Target, a periplasmic or secreted lipoprotein from Bacteroidota: MSNPLKNIPLKTFRQFLTHQGLKCIRHSGGHEIWSRHDLTRPVPLQSHIDPVPEFIVKTILKTIKASKEDYIDFLENG

Starting antibody Fv, numbered sequentially along each chain: VH: QITLKESGPTLVKPTQTLTLTCTFSGFSPSSKYMRFSWIRQPPGKALEWLASIYLELDETYNPSLKSRLTVTKDTSKNQVVLTMTNMDPVDTATYYCARTRFRAFDYWGQGTLVTVSS VL: DIQMTQSPSSLSTSVGDRVTITCRASQDVFPKLAWYQQKPGKAPKLLIYDASTLHSGVASRFSGSGSGTDFTFTISSLQPEDVATYFCQQGMDDPYTFGQGTKLEIK

Backbone model:
Amino acid sequence: MSNPLKNIPLKTFRQFLTHQGLKCIRHSGGHEIWSRHDLTRPVPLQSHIDPVPEFIVKTILKTIKASKEDYIDFLENG
Amino acid sequence: QITLKESGPTLVKPTQTLTLTCTFSGFSPSSKYMRFSWIRQPPGKALEWLASIYLELDETYNPSLKSRLTVTKDTSKNQVVLTMTNMDPVDTATYYCARTRFRAFDYWGQGTLVTVSS
Amino acid sequence: DIQMTQSPSSLSTSVGDRVTITCRASQDVFPKLAWYQQKPGKAPKLLIYDASTLHSGVASRFSGSGSGTDFTFTISSLQPEDVATYFCQQGMDDPYTFGQGTKLEIK
Repeated sequence: MSNPLKNIPLKTFRQFLTHQGLKCIRHSGGHEIWSRHDLTRPVPLQSHIDPVPEFIVKTILKTIKASKEDYIDFLENG
Repeated sequence: QITLKESGPTLVKPTQTLTLTCTFSGFSPSSKYMRFSWIRQPPGKALEWLASIYLELDETYNPSLKSRLTVTKDTSKNQVVLTMTNMDPVDTATYYCARTRFRAFDYWGQGTLVTVSS
Repeated sequence: DIQMTQSPSSLSTSVGDRVTITCRASQDVFPKLAWYQQKPGKAPKLLIYDASTLHSGVASRFSGSGSGTDFTFTISSLQPEDVATYFCQQGMDDPYTFGQGTKLEIK
């Protein structure tokens, strides 16, 4: 029914990435670059786009091996 | 205190349909994205995930059993219901209801043994 | 389906010893690997999720590590109440699958 990946506030999405074990390792050109030791490529996030576009959310979830359910469960406990 | 309890028949004949109910309590009133799963354990064997359901979203099923499984909810009664059709002696197991978070199962009911026998 | 293989199948050791149990997945499941304790006649109890995150209320002597397909569960100093079967579970792909278990006993 509702789409939980729509209209995610940028601040909330950063908190989710931290919860998933990522760290912001640098900023470059309006992007934050996030990483985790098991990932083969960096995760860019536009630091000025709020809310985060849904297709970006889906792309990042796939890259970090997370699911919609992981995000929903994160919201349940903040 | 979070609790889950499975209820339903303990003996089912082959080909019959099993209906199990999970009654849950102790969750925060502000919780709205609760997810529950049904998991079974044949005697002496590994656990097998059957299905999951969100109280406000859709269900997912074990692909190998999907044609036999239906999970429904009744939030007014704090219940999740499993229906499994065409039971067979190989389906004899302890059936558990569990809360699901982060794709793991953090609270479990005590389980109910269901025996499928003539 | 992702196969989960545990080693050893059983283990007997002394109170105070370090216990190590391994779990191997047939494909990459990191970080969605959980560890459970199950005592006879009881439901499983979640100890660790997301490979290394200790579940609320779980004693700090329990820990998990690993990445990719290879995961390790450790009890730093075995206590009498830790006698149980321990097993892993992957949540990366449907269906979620469980290891066959490791029975832990005290000498």

All structures and effects on binding described here were computed, not measured.

## Variant 1

VH Tyr33→Met, Phe102→Tyr and Arg103→Leu together were expected to reduce affinity greatly. In the starting design, VH Tyr33 lay against target Ile72, and VH Phe102 against target His19, Asp73 and Phe74. VH Arg103 formed a salt bridge with target Asp70 and hydrogen bonds to Ser67 and the Lys65 backbone. A leucine side chain can make none of those bonds, a plausible cost, but the variant could not be placed reliably.

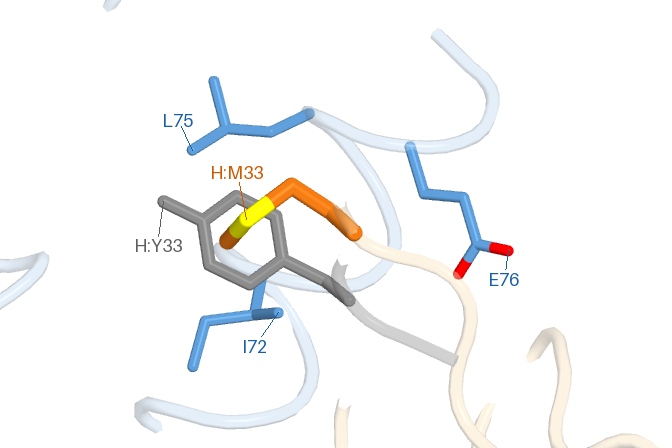
VH Tyr33→Met near target Ile72, Leu75 and Glu76, with the old side chain gray, the new one orange and target residues blue. Throughout, dashed lines are the polar contacts of just the one model drawn; the description keeps to bonds found in a majority of the models.

## Variant 2

With VH Tyr33→His and VL Pro31→Val, predicted affinity was about unchanged, so the starting design was retained. VH His33 kept tyrosine's contact with target Ile72 and its backbone hydrogen bond to Glu76, and also reached Met1. VL Val31 lost only a glancing contact with target Arg36. Another ring therefore seemed tolerable at VH 33.

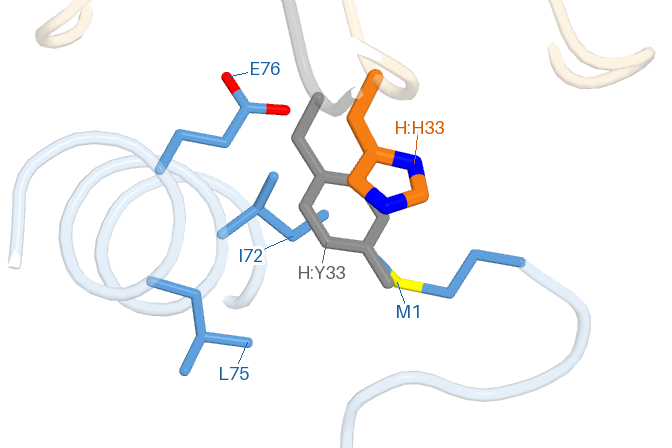
VH Tyr33→His with target Met1, Ile72, Leu75 and Glu76.

## Variant 3

Combining VH Leu57→Ile with Phe102→Ile was expected to reduce affinity sharply. VH Leu57 had only grazed target Ile72, whereas VH Phe102 had rested against target His19, Asp73 and Phe74. Replacing that flat ring with a branched side chain was the likelier cause, though no dependable model emerged to check this.

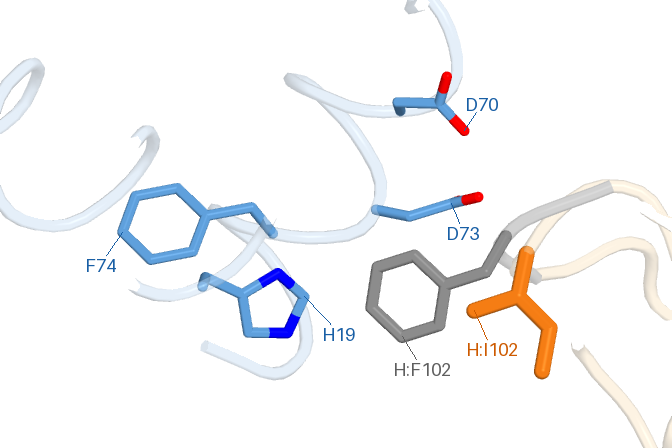
VH Phe102→Ile beside target His19, Asp73 and Phe74.

## Variant 4

VH Tyr33→Asn and Tyr54→Glu were expected to reduce affinity. Both tyrosines had covered target Ile72, and VH Tyr54 also touched target Glu69. The new binding geometry was uncertain, but less nonpolar cover and a negative charge beside target Glu69 could each have hurt.

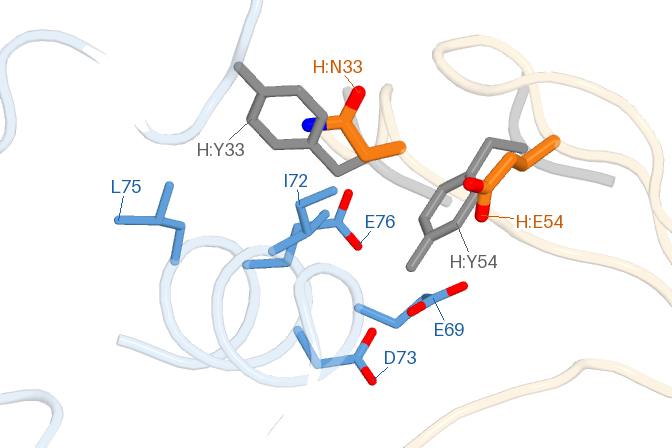
VH Tyr33→Asn and Tyr54→Glu with target Glu69, Ile72, Asp73 and Glu76.

## Variant 5

For VH Tyr54→Gln with Arg103→Tyr, the prediction was a large reduction in affinity. The edits removed a ring from target Glu69 and Ile72 and a positive partner from target Asp70. Tyrosine can donate a hydrogen bond but cannot replace a salt bridge. Either loss may have mattered, and the new contacts could not be established.

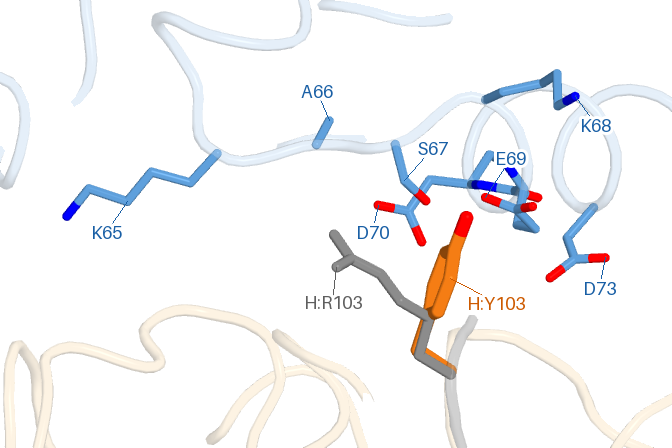
VH Arg103→Tyr, overlaid on the earlier design's pose, near target Lys65, Ser67 and Asp70.

## Variant 6

VL Pro31→Lys and Lys32→Arg were expected to enhance affinity, and both were carried forward in the best design so far. VL Arg32 kept lysine's salt bridge to target Asp70 and added a hydrogen bond to the target Lys65 backbone, while VH Arg103 lost its own bond to that backbone. Arginine's broad guanidinium group can serve neighbouring acceptors at once, which may explain the gain. VL Lys31 made no lasting contact, though its added charge could have contributed.

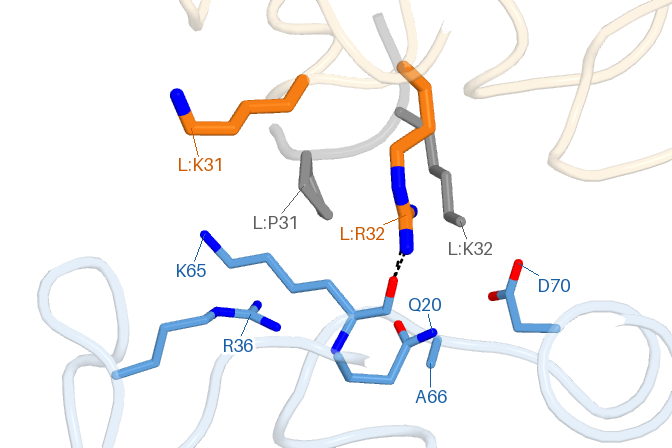
VL Lys32→Arg and Pro31→Lys with target Arg36, Lys65 and Asp70.

## Variant 7

VH Tyr33→Phe plus Arg103→Tyr was expected to reduce affinity greatly relative to the best design so far. VH Tyr33 had been hydrogen-bonded to the target Met1 backbone, and phenylalanine lacks its hydroxyl. VH Arg103 had engaged target Ser67 and Asp70. No trustworthy pose resulted, but the edit shared with variant 5 cast suspicion on losing the arginine.

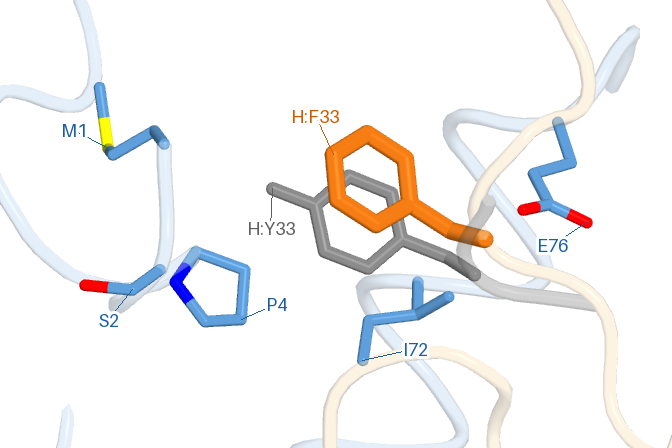
VH Tyr33→Phe, superimposed on the earlier design's pose, near target Met1, Ile72 and Glu76.

## Variant 8

Pairing VH Tyr54→Phe with VL Phe30→Ser reduced predicted affinity. The VH edit preserved the ring that had met target Glu69 and Ile72, while the VL edit removed the one lying on target Arg36 and Asp38. Serine's small size was a plausible cause, but the pose was uncertain and the missing hydroxyl at VH 54 could not be excluded.

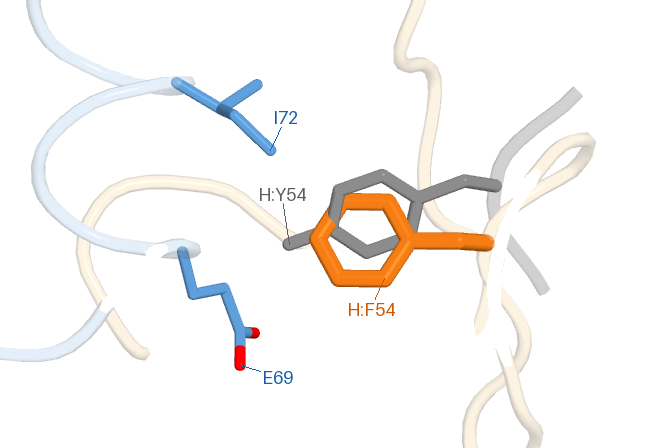
VH Tyr54→Phe beside target Glu69 and Ile72.

## Variant 9

VH Phe102→Tyr, VH Asp106→Leu and VL Arg32→Tyr were expected to enhance affinity greatly, and all three entered the best design so far. VH Tyr102 kept the packing and backbone hydrogen bond with target Asp73. VL Tyr32 still bonded to the target Lys65 backbone but gave up the Asp70 salt bridge.

Neither residue at VH 106 made steady contact with the target, yet VH Arg99 gained a salt bridge to target Glu76. Removing the aspartate may have freed that arginine, although no edit could be credited separately. The result also suggested that VH Tyr102 was not the main problem in variant 1.

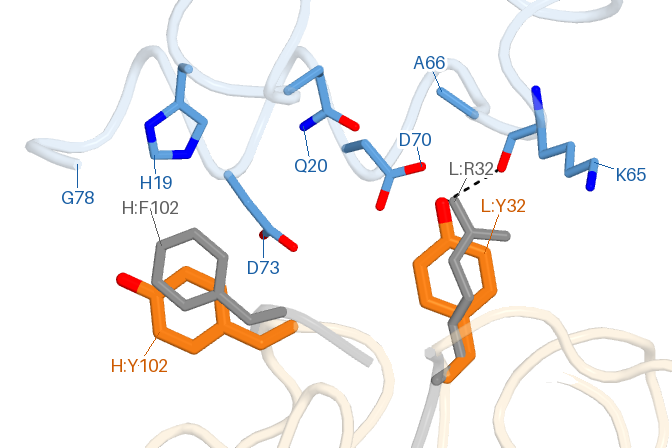
VL Arg32→Tyr and VH Phe102→Tyr with target Lys65, Asp70, Asp73 and Gly78.

## Variant 10

VH Tyr102→Lys with VL Tyr32→Trp was expected to reduce affinity. The antibody adopted a different pose, in which VH Lys102 only brushed target Asp73 and Asn77. VL Trp32 lay against target Gln20 and Arg36, without tyrosine's bond to Lys65. Positive charge may have been a poor substitute for a ring at VH 102, or the bulkier tryptophan may have displaced the interface.

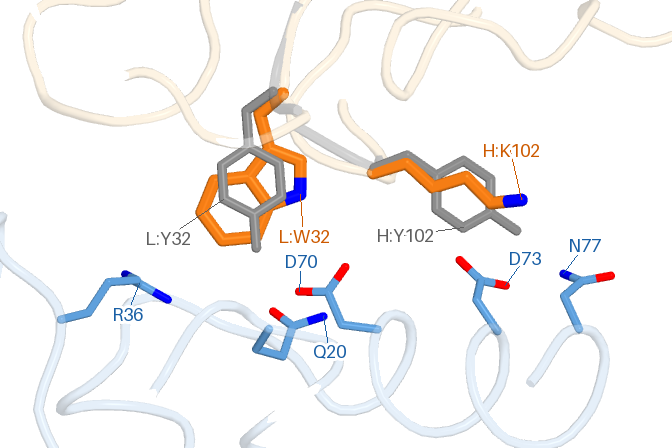
VL Tyr32→Trp and VH Tyr102→Lys near target Gln20, Arg36, Asp73 and Asn77, with the old binder overlaid on the new pose.

## Variant 11

After VH Arg101→Asp, VH Arg103→Phe and VL Tyr32→Phe, affinity was expected to fall steeply. VH Arg101 and Arg103 had formed salt bridges with target Asp73 and Asp70, respectively, and VL Tyr32 had bonded to the target Lys65 backbone. The variant could not be positioned with confidence. Reversing one charge and removing another probably suited this acidic surface badly.

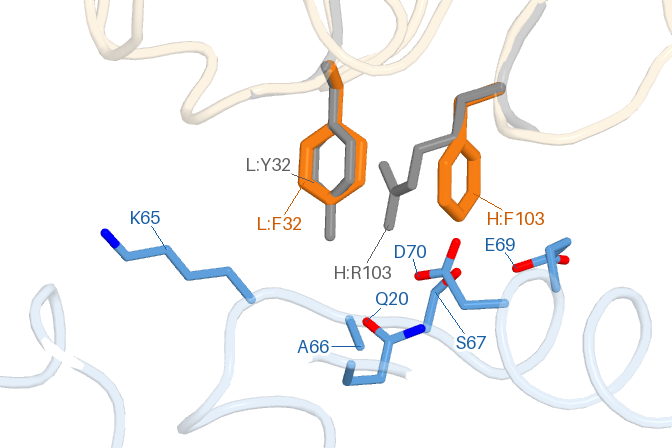
VH Arg103→Phe and VL Tyr32→Phe, placed on the earlier design's pose, with target Lys65, Ser67 and Asp70.

## Variant 12

VH Met34→Asn and VL Asp28→Trp were expected to reduce affinity. Where VL Asp28 had hardly reached target Lys65, tryptophan lay across target Arg36, His37 and Asp38 and hydrogen-bonded to His37. However, the pose shifted: target Glu76 lost its bonds to the VH 34 backbone and VH Arg99, and VH Tyr54 left target Ile72. The new VL contacts apparently did not repay these VH losses.

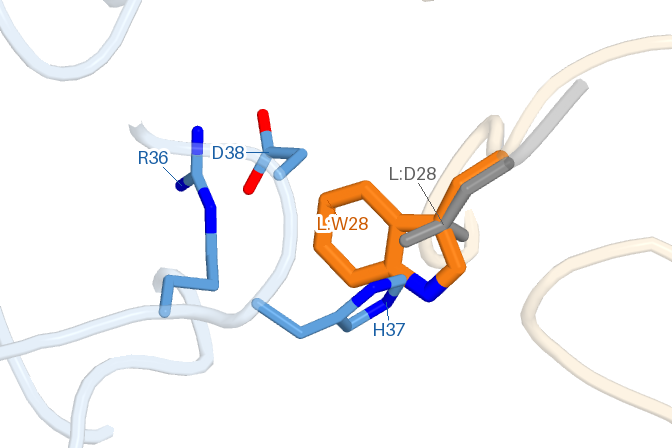
VL Asp28→Trp with target Arg36, His37 and Asp38, the old binder superimposed on the new pose.

## Variant 13

VH Ser31→Thr and Tyr54→Arg were expected to enhance affinity, making this the best design so far. VH Arg54 preserved tyrosine's contact with target Ile72 and formed salt bridges with Glu69, Asp73 and Glu76. Arginine's hydrocarbon stem and charged tip suit a nonpolar residue surrounded by acids. It probably supplied most of the gain, since VH Thr31 merely grazed target Glu76, where serine had made no steady contact.

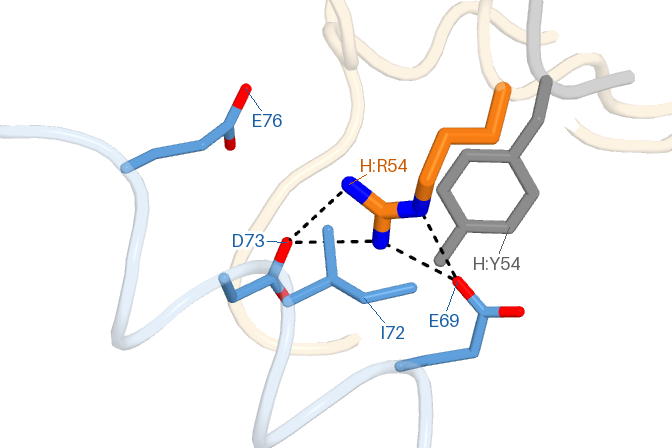
VH Tyr54→Arg among target Glu69, Ile72, Asp73 and Glu76.

## Variant 14

Together, VH Asp58→Ser, Arg101→Tyr and Arg103→Lys were expected to reduce affinity greatly. VH Asp58 had touched target Met1 and paired with Lys68, despite sitting near the like-charged Glu69. VH Arg101 had bridged to target Glu76, and VH Arg103 to target Asp70. Retaining a positive charge at VH 103 did not rescue the combination, and without a reliable pose the cause remained unresolved.

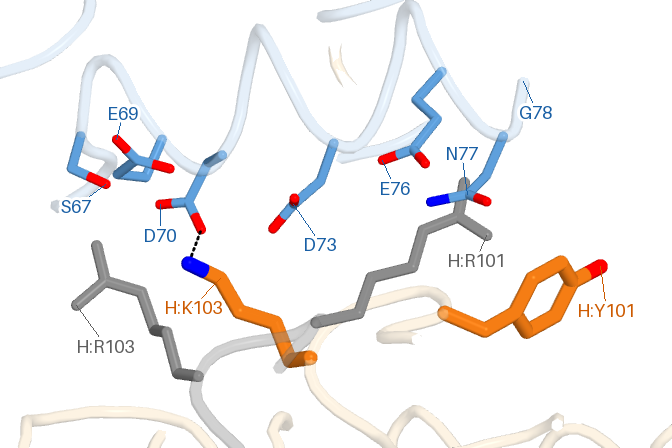
VH Arg103→Lys and Arg101→Tyr near target Asp70, Asp73 and Glu76.

## Variant 15

VH Met34→His with Arg101→Gly brought a large predicted reduction in affinity. VH His34 made a backbone hydrogen bond to target Glu76, which methionine had scarcely touched. VH Gly101, however, only skimmed target Asp73 and Asn77, losing arginine's packing, its Glu76 salt bridge and its bonds to the Asp73 and Glu76 backbones. Those losses, perhaps with added loop flexibility, probably dominated.

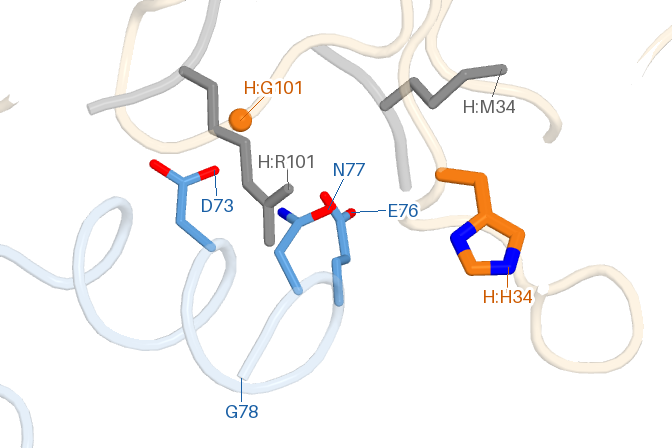
VH Arg101→Gly and Met34→His with target Asp73, Glu76 and Asn77.

## Variant 16

VH Arg99→His and Arg103→Leu were expected to reduce affinity sharply. The arginines had paired with target Glu76 and Asp70, respectively. Histidine is mostly uncharged at neutral pH and leucine is nonpolar, so both salt bridges were probably lost, although the modelled complex was too uncertain to show it.

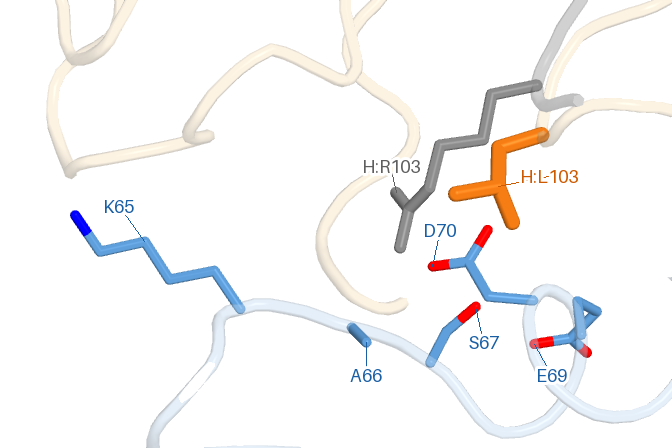
VH Arg103→Leu near target Lys65, Ser67 and Asp70.

## Final design

Variant 13 was the overall best: VH: QITLKESGPTLVKPTQTLTLTCTFSGFSPSTKYMRFSWIRQPPGKALEWLASIRLELDETYNPSLKSRLTVTKDTSKNQVVLTMTNMDPVDTATYYCARTRYRAFLYWGQGTLVTVSS VL: DIQMTQSPSSLSTSVGDRVTITCRASQDVFKYLAWYQQKPGKAPKLLIYDASTLHSGVASRFSGSGSGTDFTFTISSLQPEDVATYFCQQGMDDPYTFGQGTKLEIK

It carried VH Ser31→Thr, Tyr54→Arg, Phe102→Tyr and Asp106→Leu, plus VL Pro31→Lys and Lys32→Tyr (by way of arginine). Its interface was confidently modelled, and the edits together were expected to enhance affinity greatly over the start.

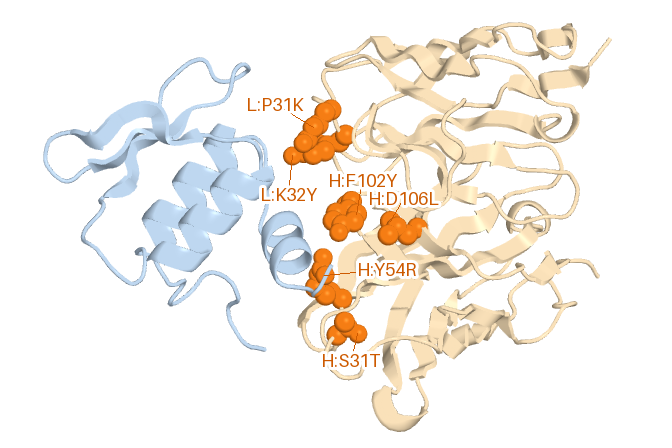
The final complex, with the target pale blue, the binder pale orange and side chains that differ from the start as orange spheres.

## What the predictions favored

Above all, the predictions favored arginines facing the target's acidic stretch of Glu69, Asp70, Asp73 and Glu76. VH Arg54, Arg99, Arg101 and Arg103 supplied these salt bridges, with VH Arg54 also covering target Ile72. Every variant that replaced VH Arg101 or Arg103 fared far worse, although each carried other edits too.

Around this core they favored aromatic side chains: tyrosine or phenylalanine at VH 102 beside target Asp73, phenylalanine at VL 30 against target Arg36, Asp38 and Lys65, and tyrosine at VL 32 as a hydrogen-bond donor to the target Lys65 backbone.

They disfavored combinations that put acids at VH 54 or 101, removed the rings at VH 102 or VL 30, or introduced tryptophan at VL 28 or 32, where new contacts came with an altered pose and the loss of existing bonds.